Interviewer: A tryptophan on a loop stands out in this site, among helices bearing phenylalanines, methionines and lysines. It belongs to our target, a MecI family transcriptional regulator from Bacteroidota, and we start from a 66-residue minibinder.

Target: MKELTKAEEQIMQVLWKLKKGFLKDIVNAMPDPKPAYPTVSTVIRVMVNKKFVGYNTYGKVNEYFPLIRKEDYFKTQMKSMLTSFFGSSWQGFATFFSNSDLSIKELEAIKAQIDKEIKKQKS

Starting binder: SDEEREVFGTALIMLLGVKLAGGEAEKKRKMARRFMDRYRQYFSEEQWRKLQRMYDELAEEERRRQ

How are swaps in the binder judged?

Designer: Every structure and outcome here is computed from models of the complex, and none is measured. Each variant is built on the best design so far and compared with it.

Interviewer: If the binder carries p.Met14Tyr, does its predicted binding get stronger?

Designer: No, it weakens sharply. Met14, on the binder's first helix, rests against target Met81 and Phe85. With tyrosine, no reliable complex emerges. A rigid ring with a hydroxyl probably fits poorly where a flexible, nonpolar chain lies.

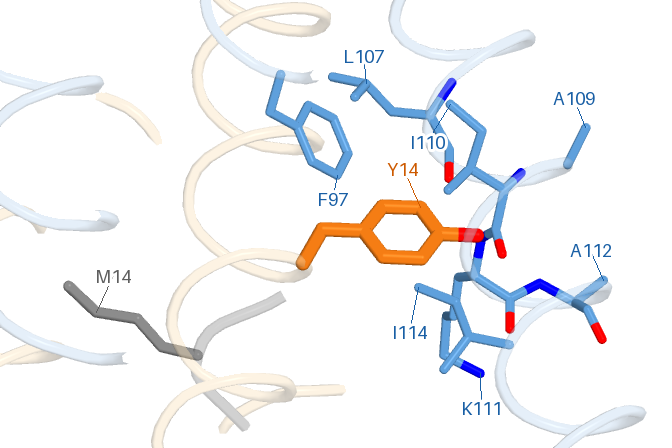
p.Met14Tyr overlaid on the earlier pose near target Phe97, Ile110 and Ile114, with the old side chain gray, the new one orange and target residues blue. Here and below, any dashes link polar atoms that lie close in one sampled model; a bond that most other predictions lack is treated as absent in the text.

Interviewer: Does p.Thr10Val sacrifice binding strength?

Designer: Yes, predicted strength drops. Both side chains touch target Met78 and Leu82 from the first helix, and binder Glu6 even gains a contact with Met78. Valine seems a natural match for such greasy neighbours, so the contacts don't explain the loss.

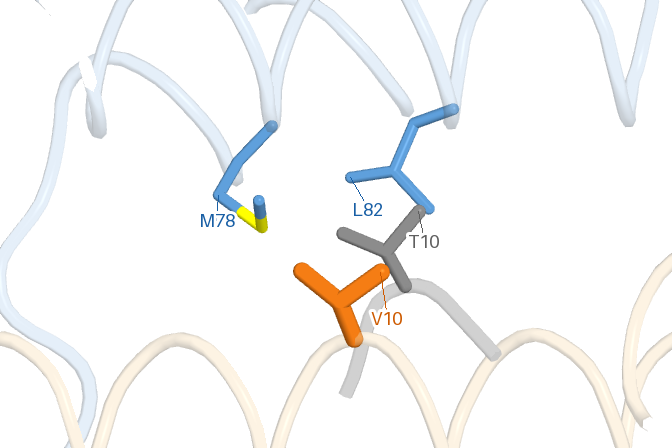
p.Thr10Val beside target Met78 and Leu82.

Interviewer: Would p.Glu6Met disrupt binding?

Designer: No, it greatly enhances predicted binding. The glutamate, early in the first helix, lies against target Lys75. Methionine keeps that contact and adds target Phe74, while binder Leu20 picks up target Ile114. An uncharged chain likely suits the aromatic ring and the lysine's hydrocarbon stem, despite binder Asp2 now approaching the like-charged target Glu71. This becomes the best design so far.

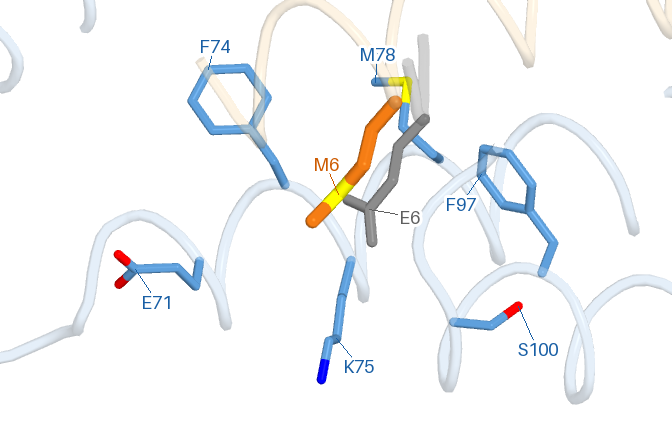
p.Glu6Met with target Phe74, Lys75 and Met78.

Interviewer: How does p.Leu20Gln/p.Lys28Gln/p.Arg38Phe/p.Gln41Glu affect the thermodynamic favourability of binding?

Designer: It goes down steeply in the prediction, leaving no trustworthy pose. Binder Leu20 normally meets that loop tryptophan, target Trp90, and nearby isoleucines. On the binder's second helix, Lys28 hydrogen-bonds to the backbone of target Phe85, Arg38 forms salt bridges with target Glu3 and Glu9, and Gln41 grazes Glu9. Trading a positive charge for a negative one near those glutamates looks costly, but no single swap can be blamed.

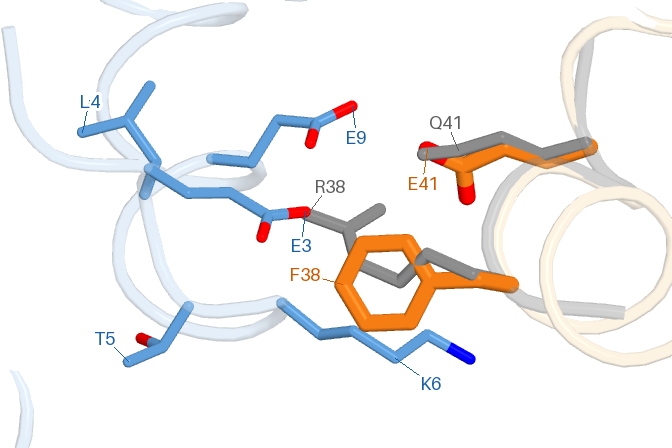
p.Arg38Phe/p.Gln41Glu overlaid on the earlier pose near target Glu3, Lys6 and Glu9.

Interviewer: Imagine a version differing only by p.Glu3Met. How does its affinity compare?

Designer: Its predicted affinity is lower. Binder Glu3, at the start of the first helix, touches target Lys70 and Phe74 and forms a salt bridge with the lysine. Methionine keeps both neighbours but cannot pair charges, which plausibly explains the drop, though several other contacts shift too.

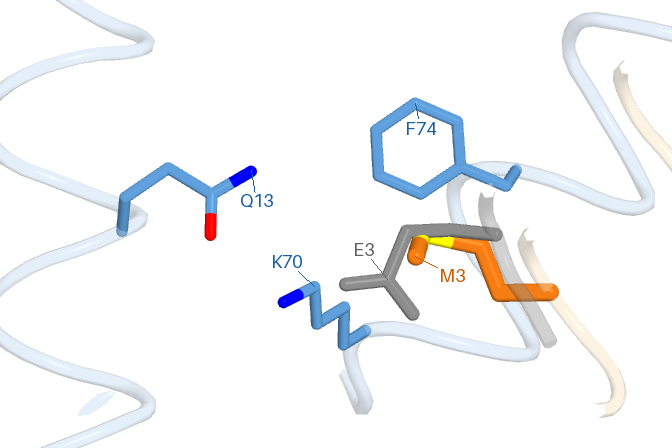
p.Glu3Met near target Gln13, Lys70 and Phe74.

Interviewer: With p.Met14Asp, is binding expected to strengthen?

Designer: No, it is expected to weaken greatly, and the model finds no dependable arrangement. Aspartate would put a short, charged group beside the nonpolar target Met81 and Phe85. Together with the tyrosine result, that suggests this spot needs both greasiness and a suitable shape.

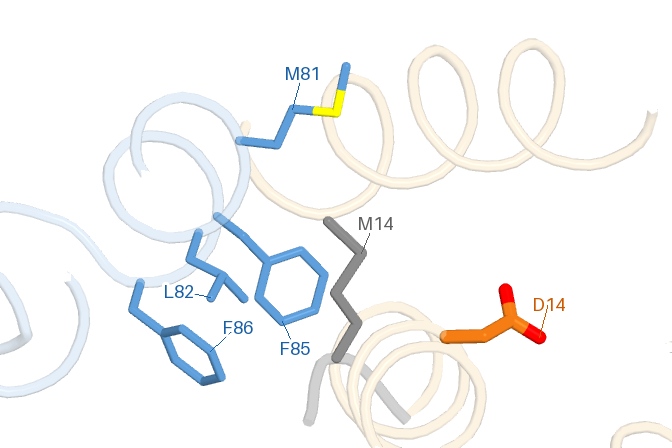
p.Met14Asp overlaid on the earlier pose among target Met81, Leu82, Phe85 and Phe86.

Interviewer: Does p.Met6Val/p.Gly9Ser/p.Lys28Arg/p.Tyr42Phe cost binding strength?

Designer: Yes, heavily in the prediction, with no convincing complex. In the binder, valine shortens the chain reaching target Phe74 and Lys75, serine adds bulk near target Phe97, and arginine alters the group bonding to target Phe85's backbone. Phenylalanine removes the Tyr42 hydroxyl that bonds to target Glu9 and Gln13. Each swap looks modest, and their effects can't be separated.

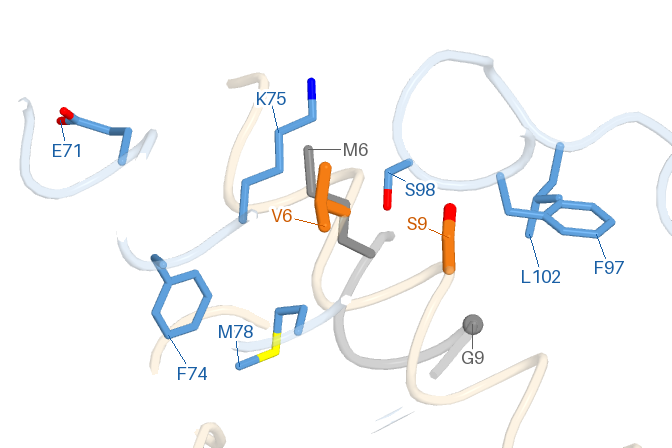
p.Met6Val/p.Gly9Ser with target Phe74, Lys75, Met78 and Phe97.

Interviewer: Would p.Leu12Gln disrupt binding?

Designer: No, modelled binding improves. Leucine, midway along the first helix, touches target Leu107. Glutamine instead lies along target Lys111 and hydrogen-bonds to it, so an amide may suit this more polar edge. Binder Ile13 also moves from target Phe97 to Lys111, and binder Leu16 and Leu20 leave target Ile114, so the bond may be only part of the story. Gln12 joins Met6 in the best design so far.

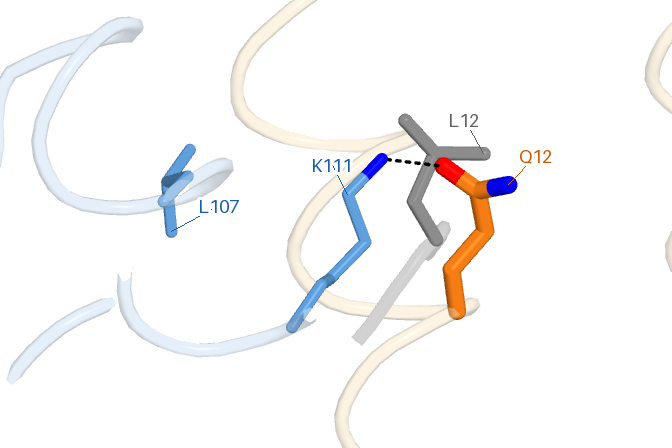
p.Leu12Gln beside target Leu107 and Lys111.

Interviewer: What does p.Lys28Ile do to the favourability of binding?

Designer: Predicted favourability plunges, and no pose holds up. The binder's lysine lays its long stem against target Phe85 and hydrogen-bonds to that residue's backbone. Isoleucine is shorter, branched and has no side-chain donor, so it probably cannot do both jobs.

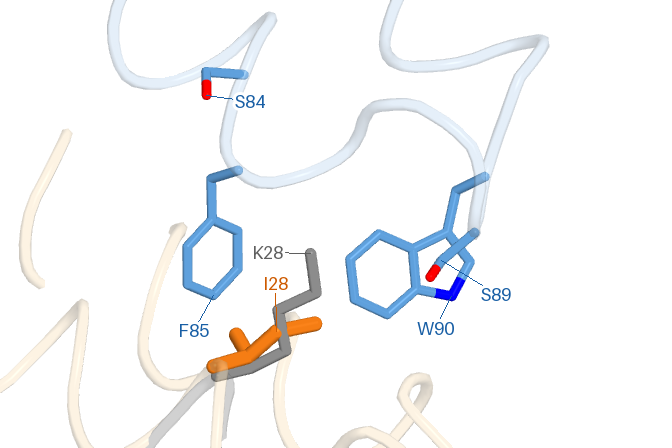
p.Lys28Ile overlaid on the earlier pose near target Ser84, Phe85 and Trp90.

Interviewer: Picture a version with p.Glu3Asp/p.Gln12Asn/p.Leu16Tyr/p.Leu20Ile. How does its affinity compare?

Designer: It is predicted to be lower. Binder Asp3 stays beside target Lys70 and Phe74 and bonds to target Gln13, but loses the salt bridge. The other three binder positions, which together cover target Trp90, Lys111, Glu117 and Ile118, lose all steady contact. That stretch of helix appears to let go, though I can't say which swap is responsible.

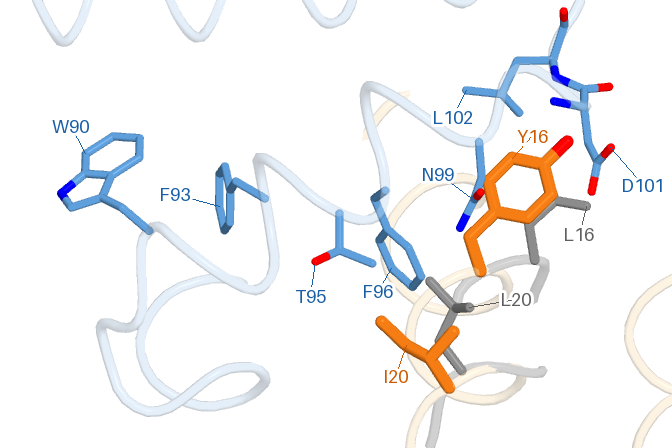
p.Leu20Ile/p.Leu16Tyr with target Trp90, Phe93 and Phe96.

Interviewer: If the binder carries p.Glu4Arg, does binding get stronger?

Designer: No, predicted binding stays about the same. Neither side chain at this first-helix position makes lasting contact with the target, which is presumably why reversing the charge matters so little. Glu4 stays.

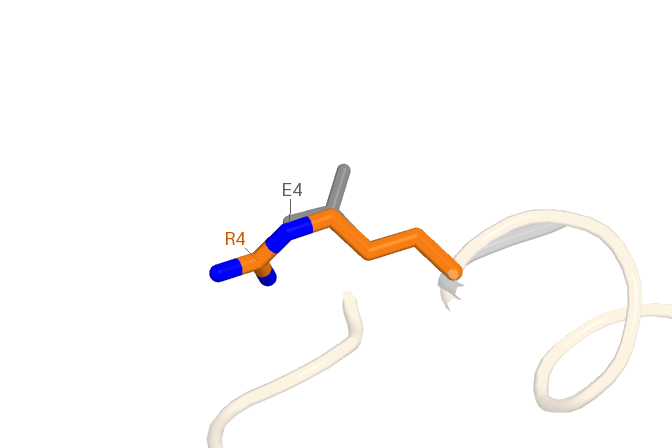
p.Glu4Arg, with no target residue close enough to draw.

Interviewer: Does p.Met31Gln sacrifice strength?

Designer: No, modelled strength is preserved. Glutamine is about as long as methionine and still reaches target Phe85 from the second helix, although two first-helix contacts drop away. This spot seems to tolerate a polar tip. Without a gain, the best design so far is unchanged.

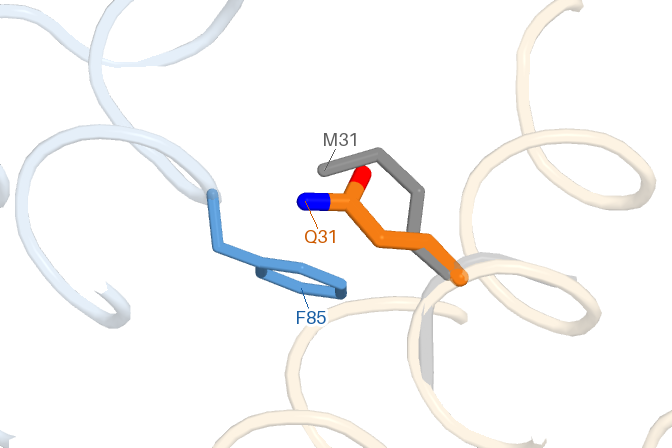
p.Met31Gln against target Phe85.

Interviewer: Would p.Glu24Gln disrupt binding?

Designer: No, it looks undisturbed in the model. This residue, in the loop between the binder's helices, hydrogen-bonds to target Ser89 as either an acid or an amide, so the charge appears dispensable. This variant isn't adopted either.

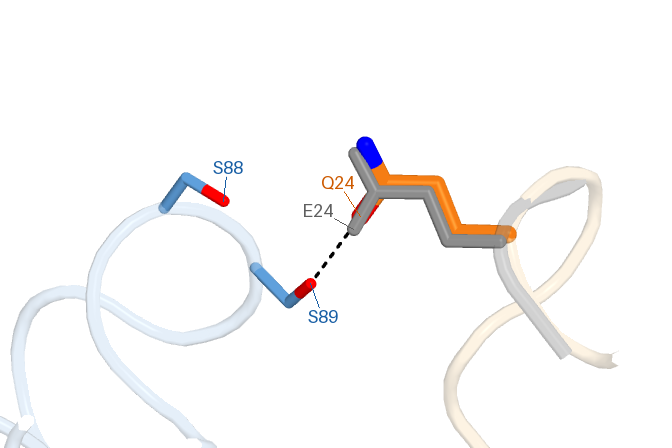
p.Glu24Gln near target Ser88 and Ser89.

Interviewer: How is favourability affected by p.Glu3Lys?

Designer: It falls steeply in the prediction, with no credible complex. The swap replaces the salt bridge to target Lys70 with two facing positive charges. Repulsion would explain why lysine fares worse here than neutral methionine.

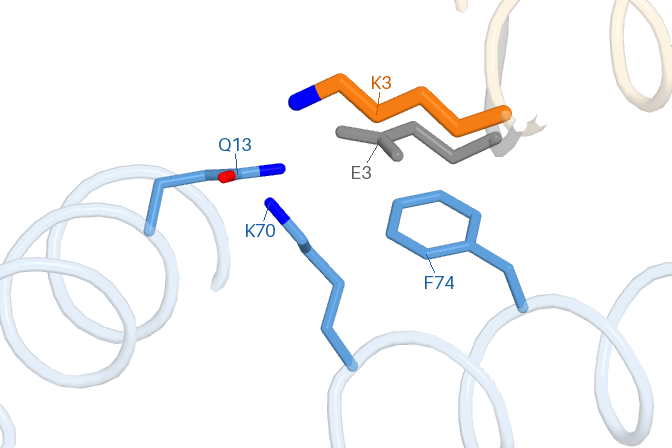
p.Glu3Lys overlaid on the earlier pose near target Gln13, Lys70 and Phe74.

Interviewer: Imagine p.Val7Leu/p.Thr10Val/p.Glu24Gln/p.Met31Gln together. How does affinity compare?

Designer: Predicted affinity is higher, and all four carry forward into the best design so far. In the binder, Leu7 keeps target Phe74 and Met78, Val10 keeps target Met78 and Leu82, and Gln31 keeps target Phe85. Binder Met6 trades target Leu107 for Leu102, while Gln12 and position 24 lose their hydrogen bonds.

Interviewer: Can any one swap take the credit?

Designer: No. The two glutamine swaps are neutral separately, and Val10 alone hurts the starting design. The larger Leu7 may fill the nonpolar surface better, but it is never tested alone, and the swaps may depend on each other.

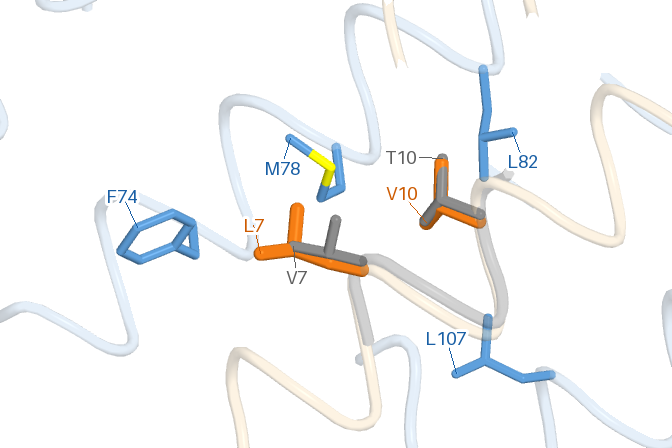
p.Thr10Val/p.Val7Leu with target Phe74, Met78, Leu82 and Leu107.

Interviewer: Does binding strengthen with p.Leu20Asn?

Designer: No, the model has it weakening. Leucine, late in the first helix, touches target Trp90, Glu117 and Ile118. Asparagine keeps only the tryptophan and adds a hydrogen bond to target Gln121. That bond apparently doesn't repay the lost nonpolar contact.

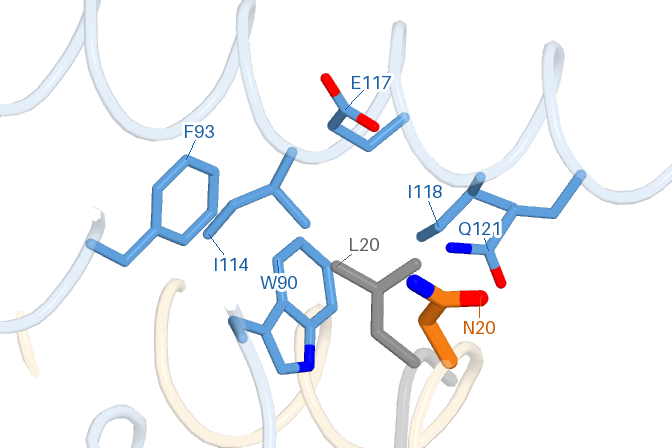
p.Leu20Asn among target Trp90, Glu117, Ile118 and Gln121.

Interviewer: Does p.Arg5Gln give up any strength?

Designer: No, predicted strength holds. The binder's arginine bonds to the backbone of target Leu102 and touches Ser103 and Ile104, whereas glutamine keeps only Ile104. Binder Gln12 regains its bond to target Lys111 and binder Ile13 reaches target Ile114, perhaps compensating. Arg5 stays.

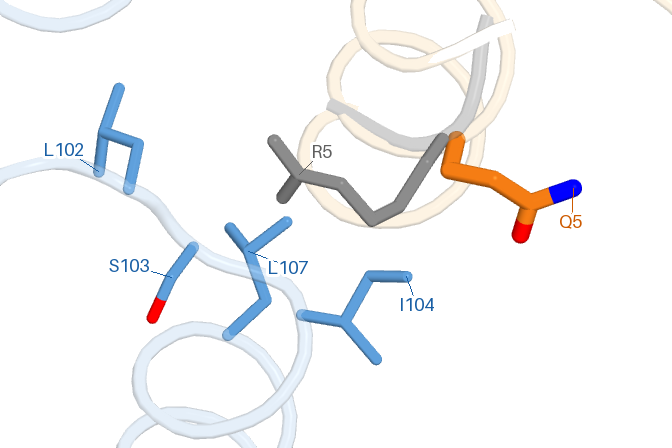
p.Arg5Gln near target Leu102, Ser103 and Ile104.

Interviewer: Would p.Gly17Ala disturb binding?

Designer: Yes, predicted binding suffers. This first-helix glycine just brushes target Phe85, Phe86, Trp90 and Ile114. Alanine's methyl meets Phe86, but binder Ile13 loses target Leu82 and binder Tyr39 loses target Met81. Although alanine usually favours helices, here it may prop the two proteins apart.

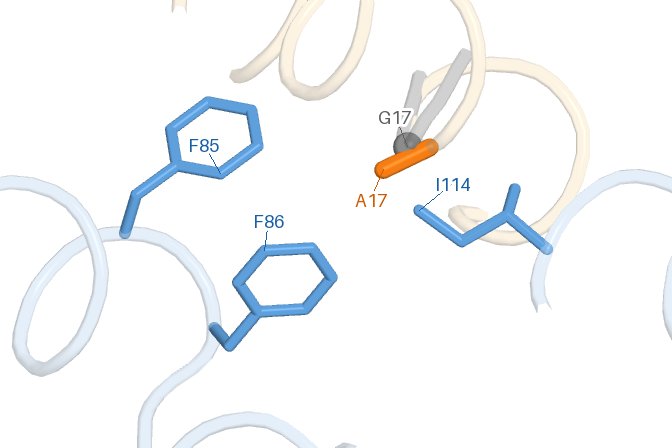
p.Gly17Ala beside target Phe85, Phe86 and Ile114.

Interviewer: How does p.Phe35Tyr affect favourability?

Designer: It is essentially unaffected in the prediction. Either ring rests on target Met78 and Met81 from the second helix. The hydroxyl seems to be accommodated without adding anything, so Phe35 stays.

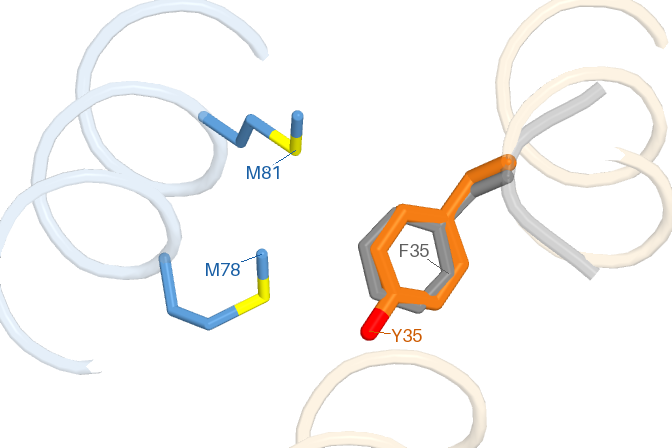
p.Phe35Tyr against target Met78 and Met81.

Interviewer: Which design comes out best overall?

Designer: The one carrying p.Glu6Met/p.Val7Leu/p.Thr10Val/p.Leu12Gln/p.Glu24Gln/p.Met31Gln. It is predicted to bind far better than the start, with a confidently modelled interface.

Final binder: SDEERMLFGVAQIMLLGVKLAGGQAEKKRKQARRFMDRYRQYFSEEQWRKLQRMYDELAEEERRRQ

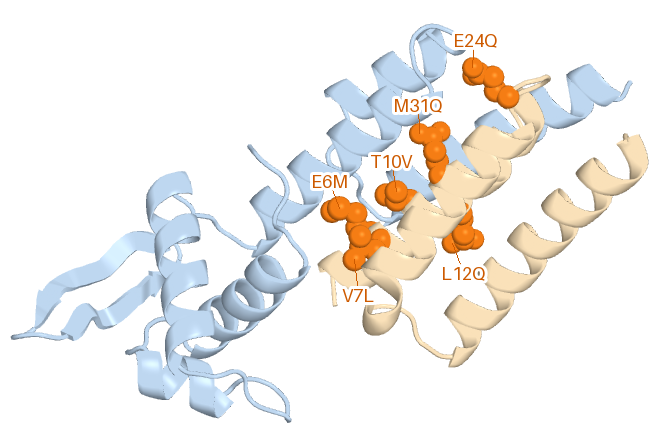
The whole final complex, with the target pale blue, the binder pale orange and side chains that differ from the start as orange spheres.

Interviewer: So what does this target want from a binder?

Designer: The predictions favor nonpolar coverage of the target helix bearing Phe74, Met78, Met81, Leu82 and Phe85. Binder positions 6, 7, 10, 13, 14 and 35 supply it, with methionine favored at 6 and 14 and either aromatic ring accepted at 35. Leu7 and Val10 have support only as part of a combination. Near target Trp90, the predictions favor leucine at binder position 20 and the close approach that glycine allows at 17.

Around that core, they favor polar groups with specific partners: binder Glu3 for target Lys70, binder Lys28 for the backbone of target Phe85, and binder Gln12 beside target Lys111, though that hydrogen bond comes and goes. Binder Arg38 and Tyr42 engage target Glu9 and look worth keeping, but neither is tested alone. Binder positions 4, 5, 24 and 31 tolerate the swaps tried.

In the binder, the predictions argue against aspartate or tyrosine at 14, a neutral or positive residue at 3, isoleucine at 28, added bulk at 17, and trading the leucine at 20 for a small polar side chain.